Interviewer: The target is a toxin from Alteromonadaceae, possibly one domain of it: MNRYILSNKAEEDIADIYEYSANTHSDIQAEAYLVALHEALSMLAESPNLGTSAEDIRANYFQFPVQKHMVFYKKINDNILVVRVLHQQIKYAMHFSN

The starting minibinder is: SSLAAFKLLAARNFAQSLRNSELDEDEIAEIVRGVEDANGRPIKSLEELISFLESPEAASMSASTLMRAFRRFYRILRRRRAQ

The predicted pose of the binder on its target:
């Protein structure tokens, strides 16, 4: 069974999104976002080629949109490593450095 | 459910990250503030938190509590890198 793995940075991104949604809307809406994200990431882990190349940002990175956010990930063996989950209006280059 | 599956996955990732970090007493206290086990008892140590996060009962933790605890942990890691 293919799985997704969250980096520490990706977990922080998700926690920040949750807190923003809970404070701005409701816990119910924030939880619905977590469900949508989990389902999208699970699907992506089973079909990693659904994303598109993000090589403009970093070699071997892929990207996939989920609602208002972009998921950035790498393929690792039979799994995916979720590197970041960033709002789609953010300049991505500033959030990835060597 | 999908929410429970997400919470268990997130809890296990969090437990792994906690095992790999060297936290002092004040940092641990910050992370566990307001975190309770499945019986409603306050979690007071890193070992208790890790054990709970690795258990099936972690699915009973509210998503807000789980996310806040992880956010506190990551804020601590950021402070260390800034020093």
């Amino acid at each position: 069974m293919n799985r997704y793995i969250l980096s520490n940075k990706a977990e922080e991104d998700i926690a920040d999104i949750y807190e923003y949604s809970a404070n701005t809307h409701s816990d119910i809406q924030a939880e619905a976002y977590l469900v949508a994200l989990h389902e999208a990431l699970s699907m992506l882990a089973e079909s990693p080629n659904l994303g598109t190349s993000a090589e403009d940002i970093r070699a071997n990175y892929f990207q996939f949109p989920v609602q208002k956010h972009m998921v950035f990930y790498k393929k690792i063996n039979d799994n995916i490593l979720v590197v970041r989950v960033l709002h789609q209006q953010i300049k991505y280059a500033m959030h990835f450095s060597n | 459910s999908s929410l429970a599956a997400f919470k268990l996955l997130a809890a296990r990732n969090f437990a792994q990250s906690l095992r790999n970090s060297e936290l002092d007493e004040d940092e641990i206290a910050e992370i566990v503030r307001g975190v309770e086990d499945a019986n409603g008892r306050p979690i007071k140590s890193l070992e208790e938190l890790i054990s709970f996060l690795e258990s099936p009962e972690a699915a009973s933790m509210s998503a807000s509590t789980l996310m806040r605890a992880f956010r506190r942990f990551y804020r601590i890691l950021r402070r260390r890198r800034a020093q």

Designer: Structures and outcomes alike come from a model's predictions of the interface, with nothing measured in a lab.

Interviewer: Does the mutation N13H make this a better binder?

Designer: No, it is predicted to be a worse one. In the binder's helix 1, N13 hydrogen-bonds to target E11. Histidine may not reproduce that bond's geometry, but the variant has no reliable placement to confirm this. The starting design remains the incumbent.

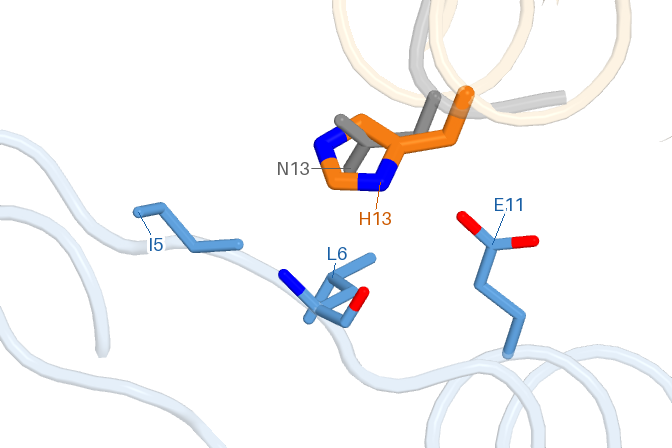
N13H, with the old side chain gray, the new one orange, and target I5, L6 and E11 blue. Dashes in these pictures mark polar contacts in a single prediction; the text counts only contacts that most of the models share.

Interviewer: Would you expect Y74V to help the binder engage the target?

Designer: No, it should hinder engagement. Y74, in binder helix 5, rests against target N8 and E12. Valine is probably too short to reach them, though how this variant docks is uncertain. Y74 stays.

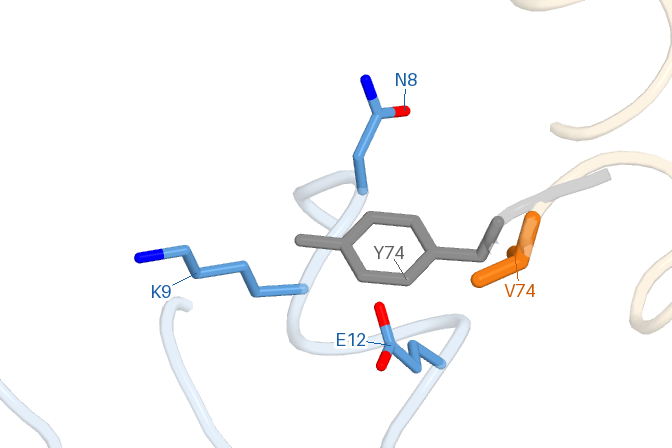
Y74V beside target N8, K9 and E12.

Interviewer: True or false: relative to the incumbent, F6L would favor binding.

Designer: False; it is predicted to disfavor binding strongly. The binder's F6, in helix 1, lies against target L34 and H38. Leucine is also hydrophobic, so the ring's size or flat face may be what matters, although the model cannot place this variant with confidence. F6 stays.

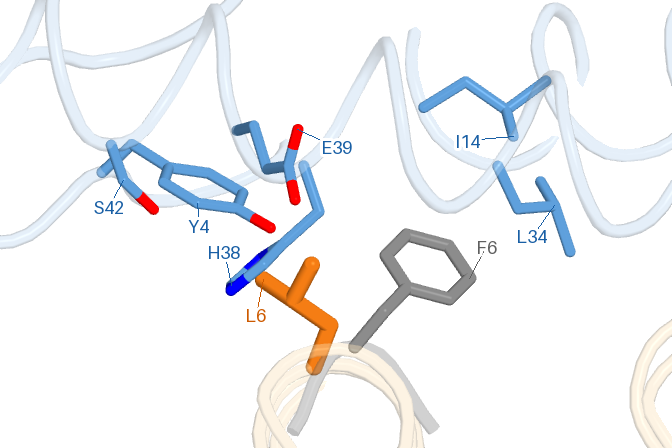
F6L laid onto the earlier design's pose, near target I14, L34 and H38.

Interviewer: Is L9W likely to make the binder stickier?

Designer: No, the prediction is less sticky. L9, also in binder helix 1, touches target Y4. Tryptophan may be too bulky there, but no dependable pose shows what it does. L9 stays.

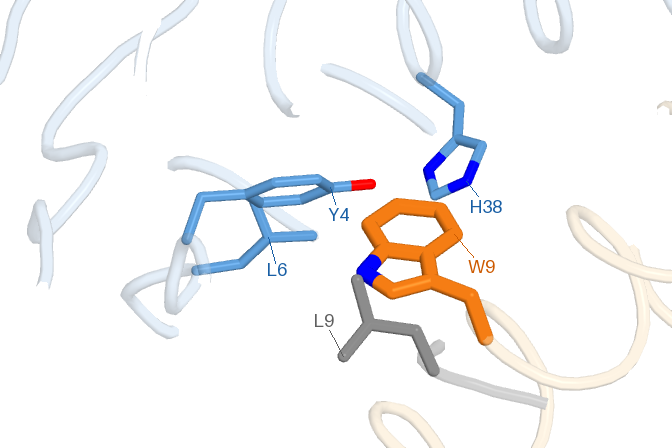
L9W beside target Y4, L6 and H38.

Interviewer: Does A63N reduce the binder's affinity?

Designer: Yes, predicted affinity falls sharply. A63, in binder helix 5, sets its methyl group against target Y18. A larger, polar amide plausibly fits poorly so close to that ring, though the variant's own contacts are unresolved. A63 stays.

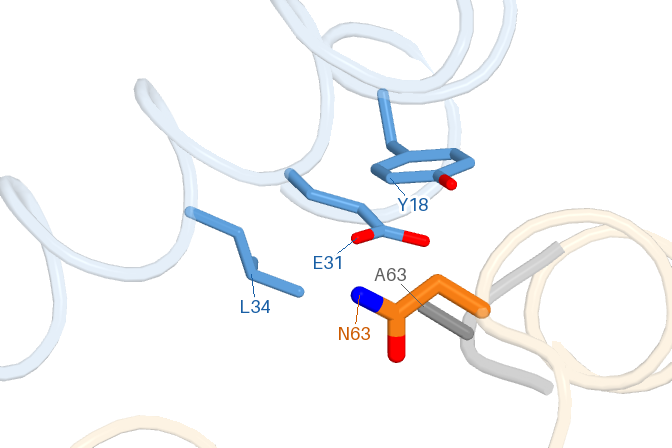
A63N beside target Y18, E31 and L34.

Interviewer: Could S64R give the binder a tighter hold?

Designer: Yes, the modelled hold is tighter. In binder helix 5, S64 touches target Y18 and makes a backbone hydrogen bond to it. Arginine keeps the packing without that bond, so the contacts don't explain the gain. Its positive charge may suit the nearby acidic target residue D27. S64R joins the incumbent.

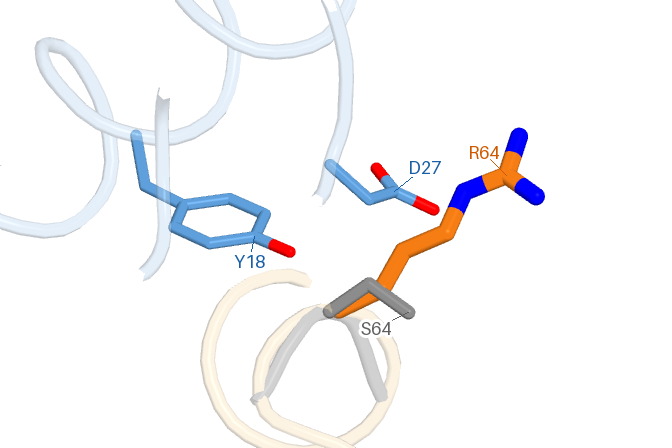
S64R beside target Y18 and D27.

Interviewer: Does L9F make this a better binder?

Designer: No, it comes out worse in the prediction. The binder's L9 now touches target Y4 and L6. Phenylalanine keeps Y4 but trades L6 for target H38, while binder L3 loses target L34. The ring may shift how helix 1 sits. L9 stays.

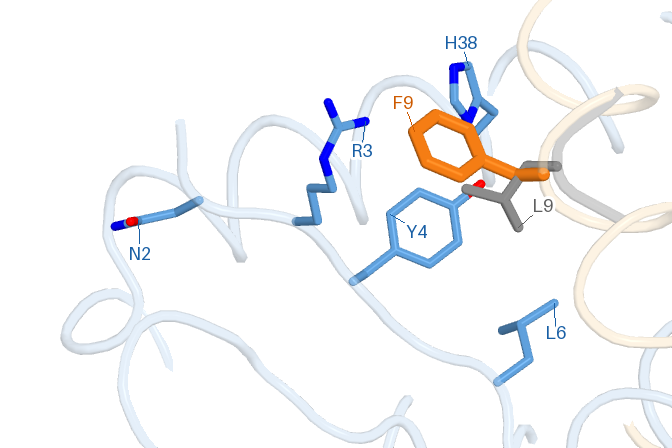
L9F beside target Y4, L6 and H38.

Interviewer: Would you expect A10M to help engagement?

Designer: Yes, it should help. A10, in binder helix 1, hardly reaches target E11, whereas methionine lies against it, probably filling spare room with its long, flexible side chain. Elsewhere, binder F70 shifts from target A15 to E11, binder A5 loses target H38, and binder S17 loses its hydrogen bond to target N8. A10M is carried forward with S64R.

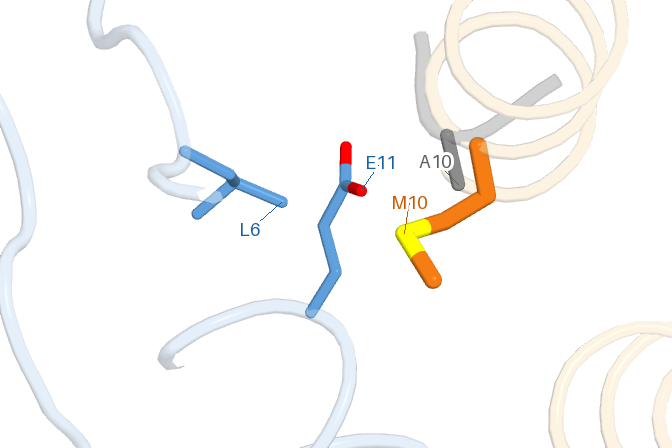
A10M beside target L6 and E11.

Interviewer: True or false: with the binder's M10 in place, L9F would favor binding.

Designer: False; it is again predicted to disfavor binding. Here leucine touches target Y4, and phenylalanine touches both Y4 and L6, so contacts alone don't account for the loss. Together with L9W, this suggests that aromatic bulk fits poorly at this position. L9 stays.

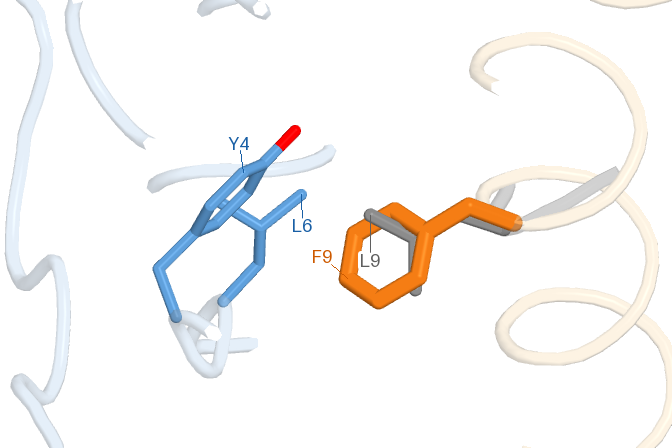
L9F beside target Y4 and L6.

Interviewer: Is F6Q likely to make the binder stickier?

Designer: No, it is expected to be far less sticky. The binder's F6 nestles against target I14, L34 and H38. Glutamine keeps H38 and hydrogen-bonds to it and to target Y4, but gives up I14 and L34. Binder A5, M10 and S17 gain contacts with target H38, I14 and N8, respectively, yet these gains apparently cannot replace the ring's hydrophobic packing. F6 stays.

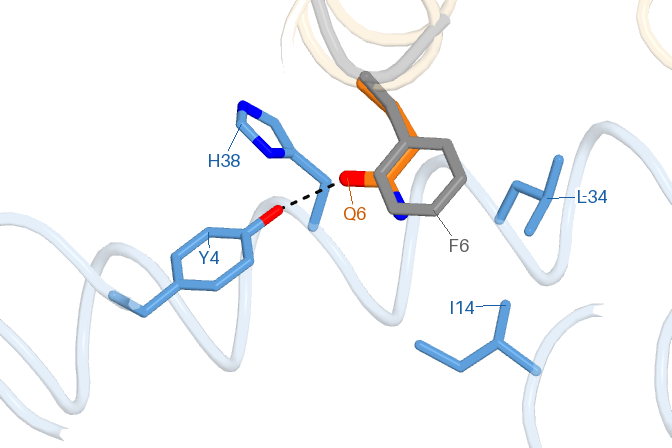
F6Q beside target Y4, I14, L34 and H38.

Interviewer: Does R64Q reduce affinity?

Designer: Yes, computed affinity drops greatly. In the incumbent, binder R64 forms a salt bridge with target D27, along with packing and a backbone hydrogen bond to target Y18. Glutamine preserves the Y18 contacts but offers D27 only a neutral hydrogen bond. Losing the charge may contribute in this setting. R64 stays.

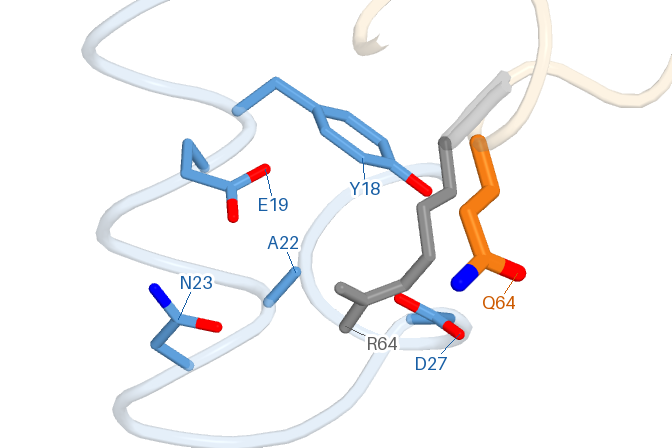
R64Q beside target Y18, A22, N23 and D27.

Interviewer: Could S2Y give a tighter hold?

Designer: No, the predicted hold is looser. S2, at the start of binder helix 1, touches target V35 and E39 and hydrogen-bonds to E39. Tyrosine touches both but loses the bond, and its bulk may be awkward there. The loss comes despite new hydrogen bonds from binder R64 to target N23 and the backbone of A22. S2 stays.

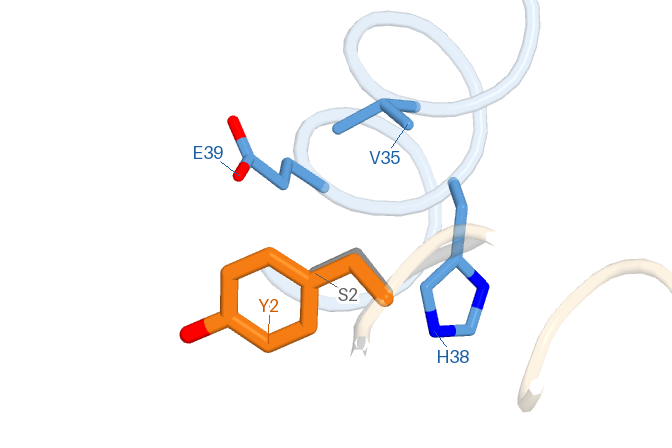
S2Y beside target V35, H38 and E39.

Interviewer: Does F70I make this a better binder?

Designer: Yes, a far better one by prediction. F70, in binder helix 5, touches target E11, while isoleucine touches both E11 and A15. Binder M10 also gains target I14, binder F14 gains a backbone hydrogen bond to target E11, and binder S17 regains its bond to target N8, though binder R64 loses its backbone bond to target Y18. The smaller, branched side chain may let both helices settle more snugly. F70I joins the incumbent.

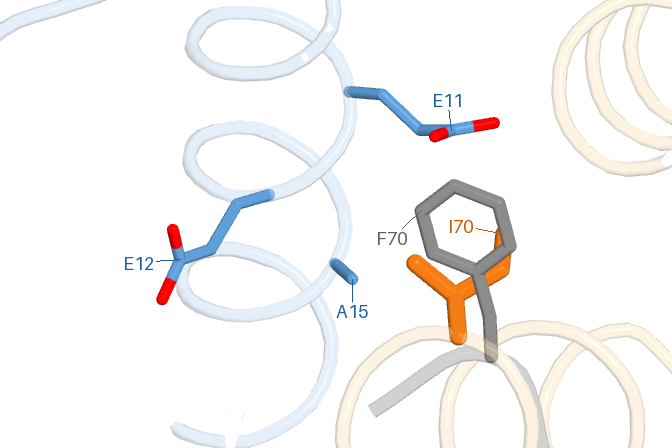
F70I beside target E11, E12 and A15.

Interviewer: Would you expect A5D to help engagement?

Designer: No, modelled engagement seems unaffected. At this position in binder helix 1, alanine and aspartate both only graze target H38, so the added charge probably has little to act on. A5 stays.

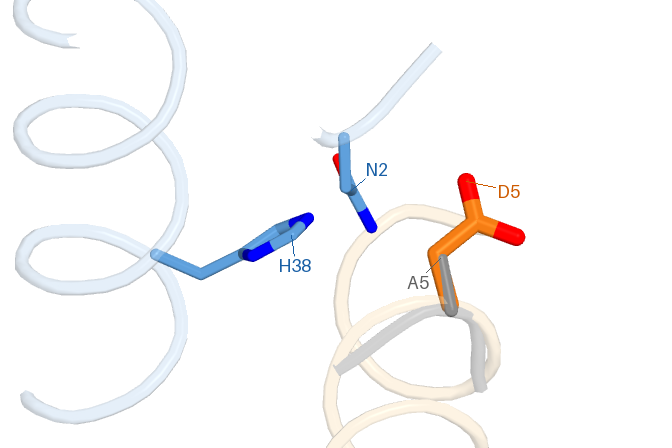
A5D beside target N2 and H38.

Interviewer: True or false: I70R would favor binding.

Designer: False; it is predicted to disfavor binding heavily. Arginine forms a salt bridge with target E11 but gives up isoleucine's packing against E11 and A15. Binder M10 moves from target I14 to E11, and binder F14 and S17 lose their bonds to target E11 and N8. Despite some gains elsewhere, a charge pair seems a poor substitute for compact hydrophobic fit. I70 stays.

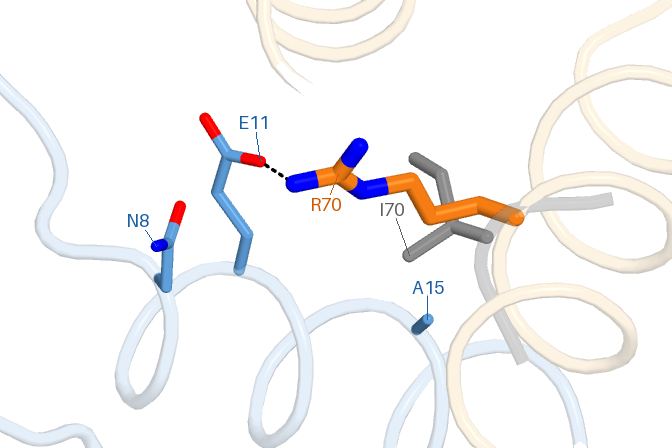
I70R beside target N8, E11 and A15.

Interviewer: Is R64S likely to make the binder stickier?

Designer: No, predicted stickiness is about unchanged. Serine still touches target Y18 but loses the salt bridge to target D27, and binder R71 loses its bridge to target E19. Arginine's earlier advantage over serine therefore seems to depend on context, perhaps mattering less once binder M10 and I70 are present. The incumbent keeps R64.

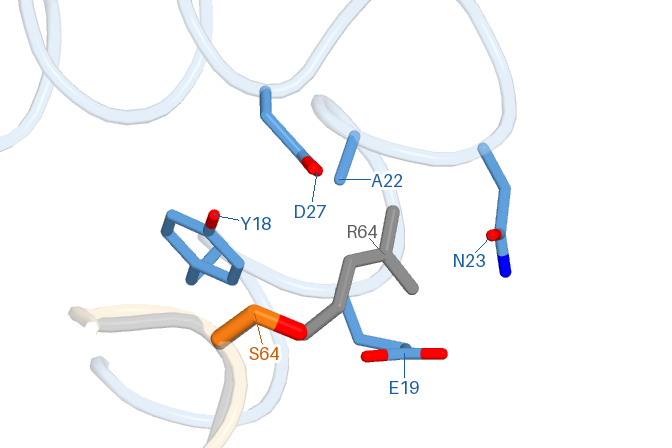
R64S beside target Y18, E19 and D27.

Interviewer: Does R68H reduce affinity?

Designer: No, it leaves predicted affinity about as it is. R68, in binder helix 5, forms a salt bridge with target E19, and histidine hydrogen-bonds to the same residue. A polar partner appears to be enough. R68 stays.

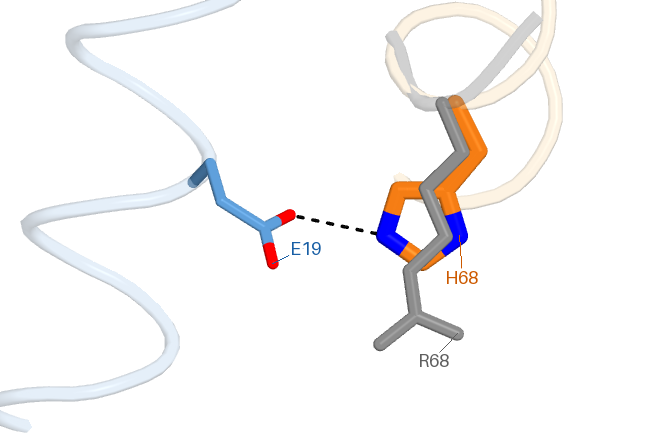
R68H beside target E19.

Interviewer: Could S2K give a tighter hold?

Designer: No, the computed hold stays similar. The binder's S2 now touches only target V35, and lysine adds packing and a salt bridge with target E39. At a helix end, competition from water and the cost of ordering a flexible side chain may cancel that gain. S2 stays.

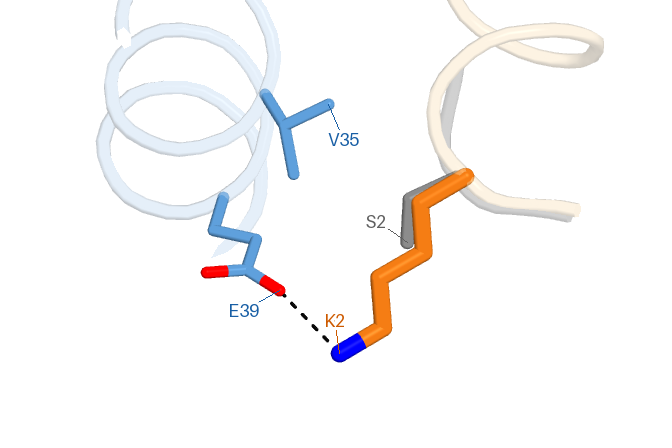
S2K beside target V35 and E39.

Interviewer: Does R71L make this a better binder?

Designer: No, it is predicted to be much the same. R71, in binder helix 5, lies against target A15 and E19 and forms salt bridges with D16 and E19. Leucine touches all three without any charge, suggesting that covering this surface can stand in for the bridges. R71 stays.

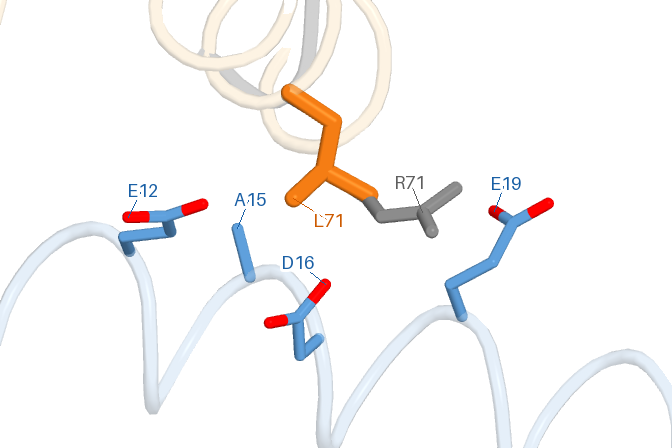
R71L beside target A15, D16 and E19.

Interviewer: Which design ranks best across the trials?

Designer: The one carrying A10M+S64R+F70I. It is predicted to bind far better than the start, and its interface is modelled with confidence.

Its sequence is: SSLAAFKLLMARNFAQSLRNSELDEDEIAEIVRGVEDANGRPIKSLEELISFLESPEAASMSARTLMRAIRRFYRILRRRRAQ

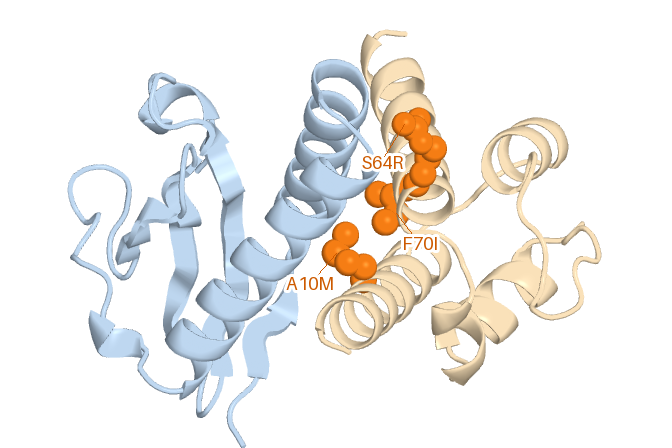
The whole final complex, with the target pale blue, the binder pale orange, and the A10M+S64R+F70I side chains as orange spheres.

Interviewer: What does this target want from a binder?

Designer: The predictions favor closely fitted, largely hydrophobic packing from binder helices 1 and 5. On helix 1, that means aromatic F6 against target I14, L34 and H38, leucine at 9 against target Y4 and L6, and methionine at 10 reaching target I14, with binder N13 hydrogen-bonding to target E11. On helix 5, it means small A63 against target Y18, compact I70 against target E11 and A15, and the long reach of Y74 across target N8, E11 and E12.

Salt bridges to the target's acidic residues are less dependable in these predictions. Arginine is a favored choice at binder position 64, although serine matches it in the final design, and positions 68 and 71 each tolerate losing theirs. Adding a charge with S2K or A5D makes little difference.

The predictions argue against aromatic bulk at binder positions 2 and 9, leucine or glutamine at 6, histidine at 13, asparagine at 63, glutamine at 64, phenylalanine or arginine at 70, and valine at 74. Above all, they disfavor trading well-fitted hydrophobic packing for a new hydrogen bond or salt bridge.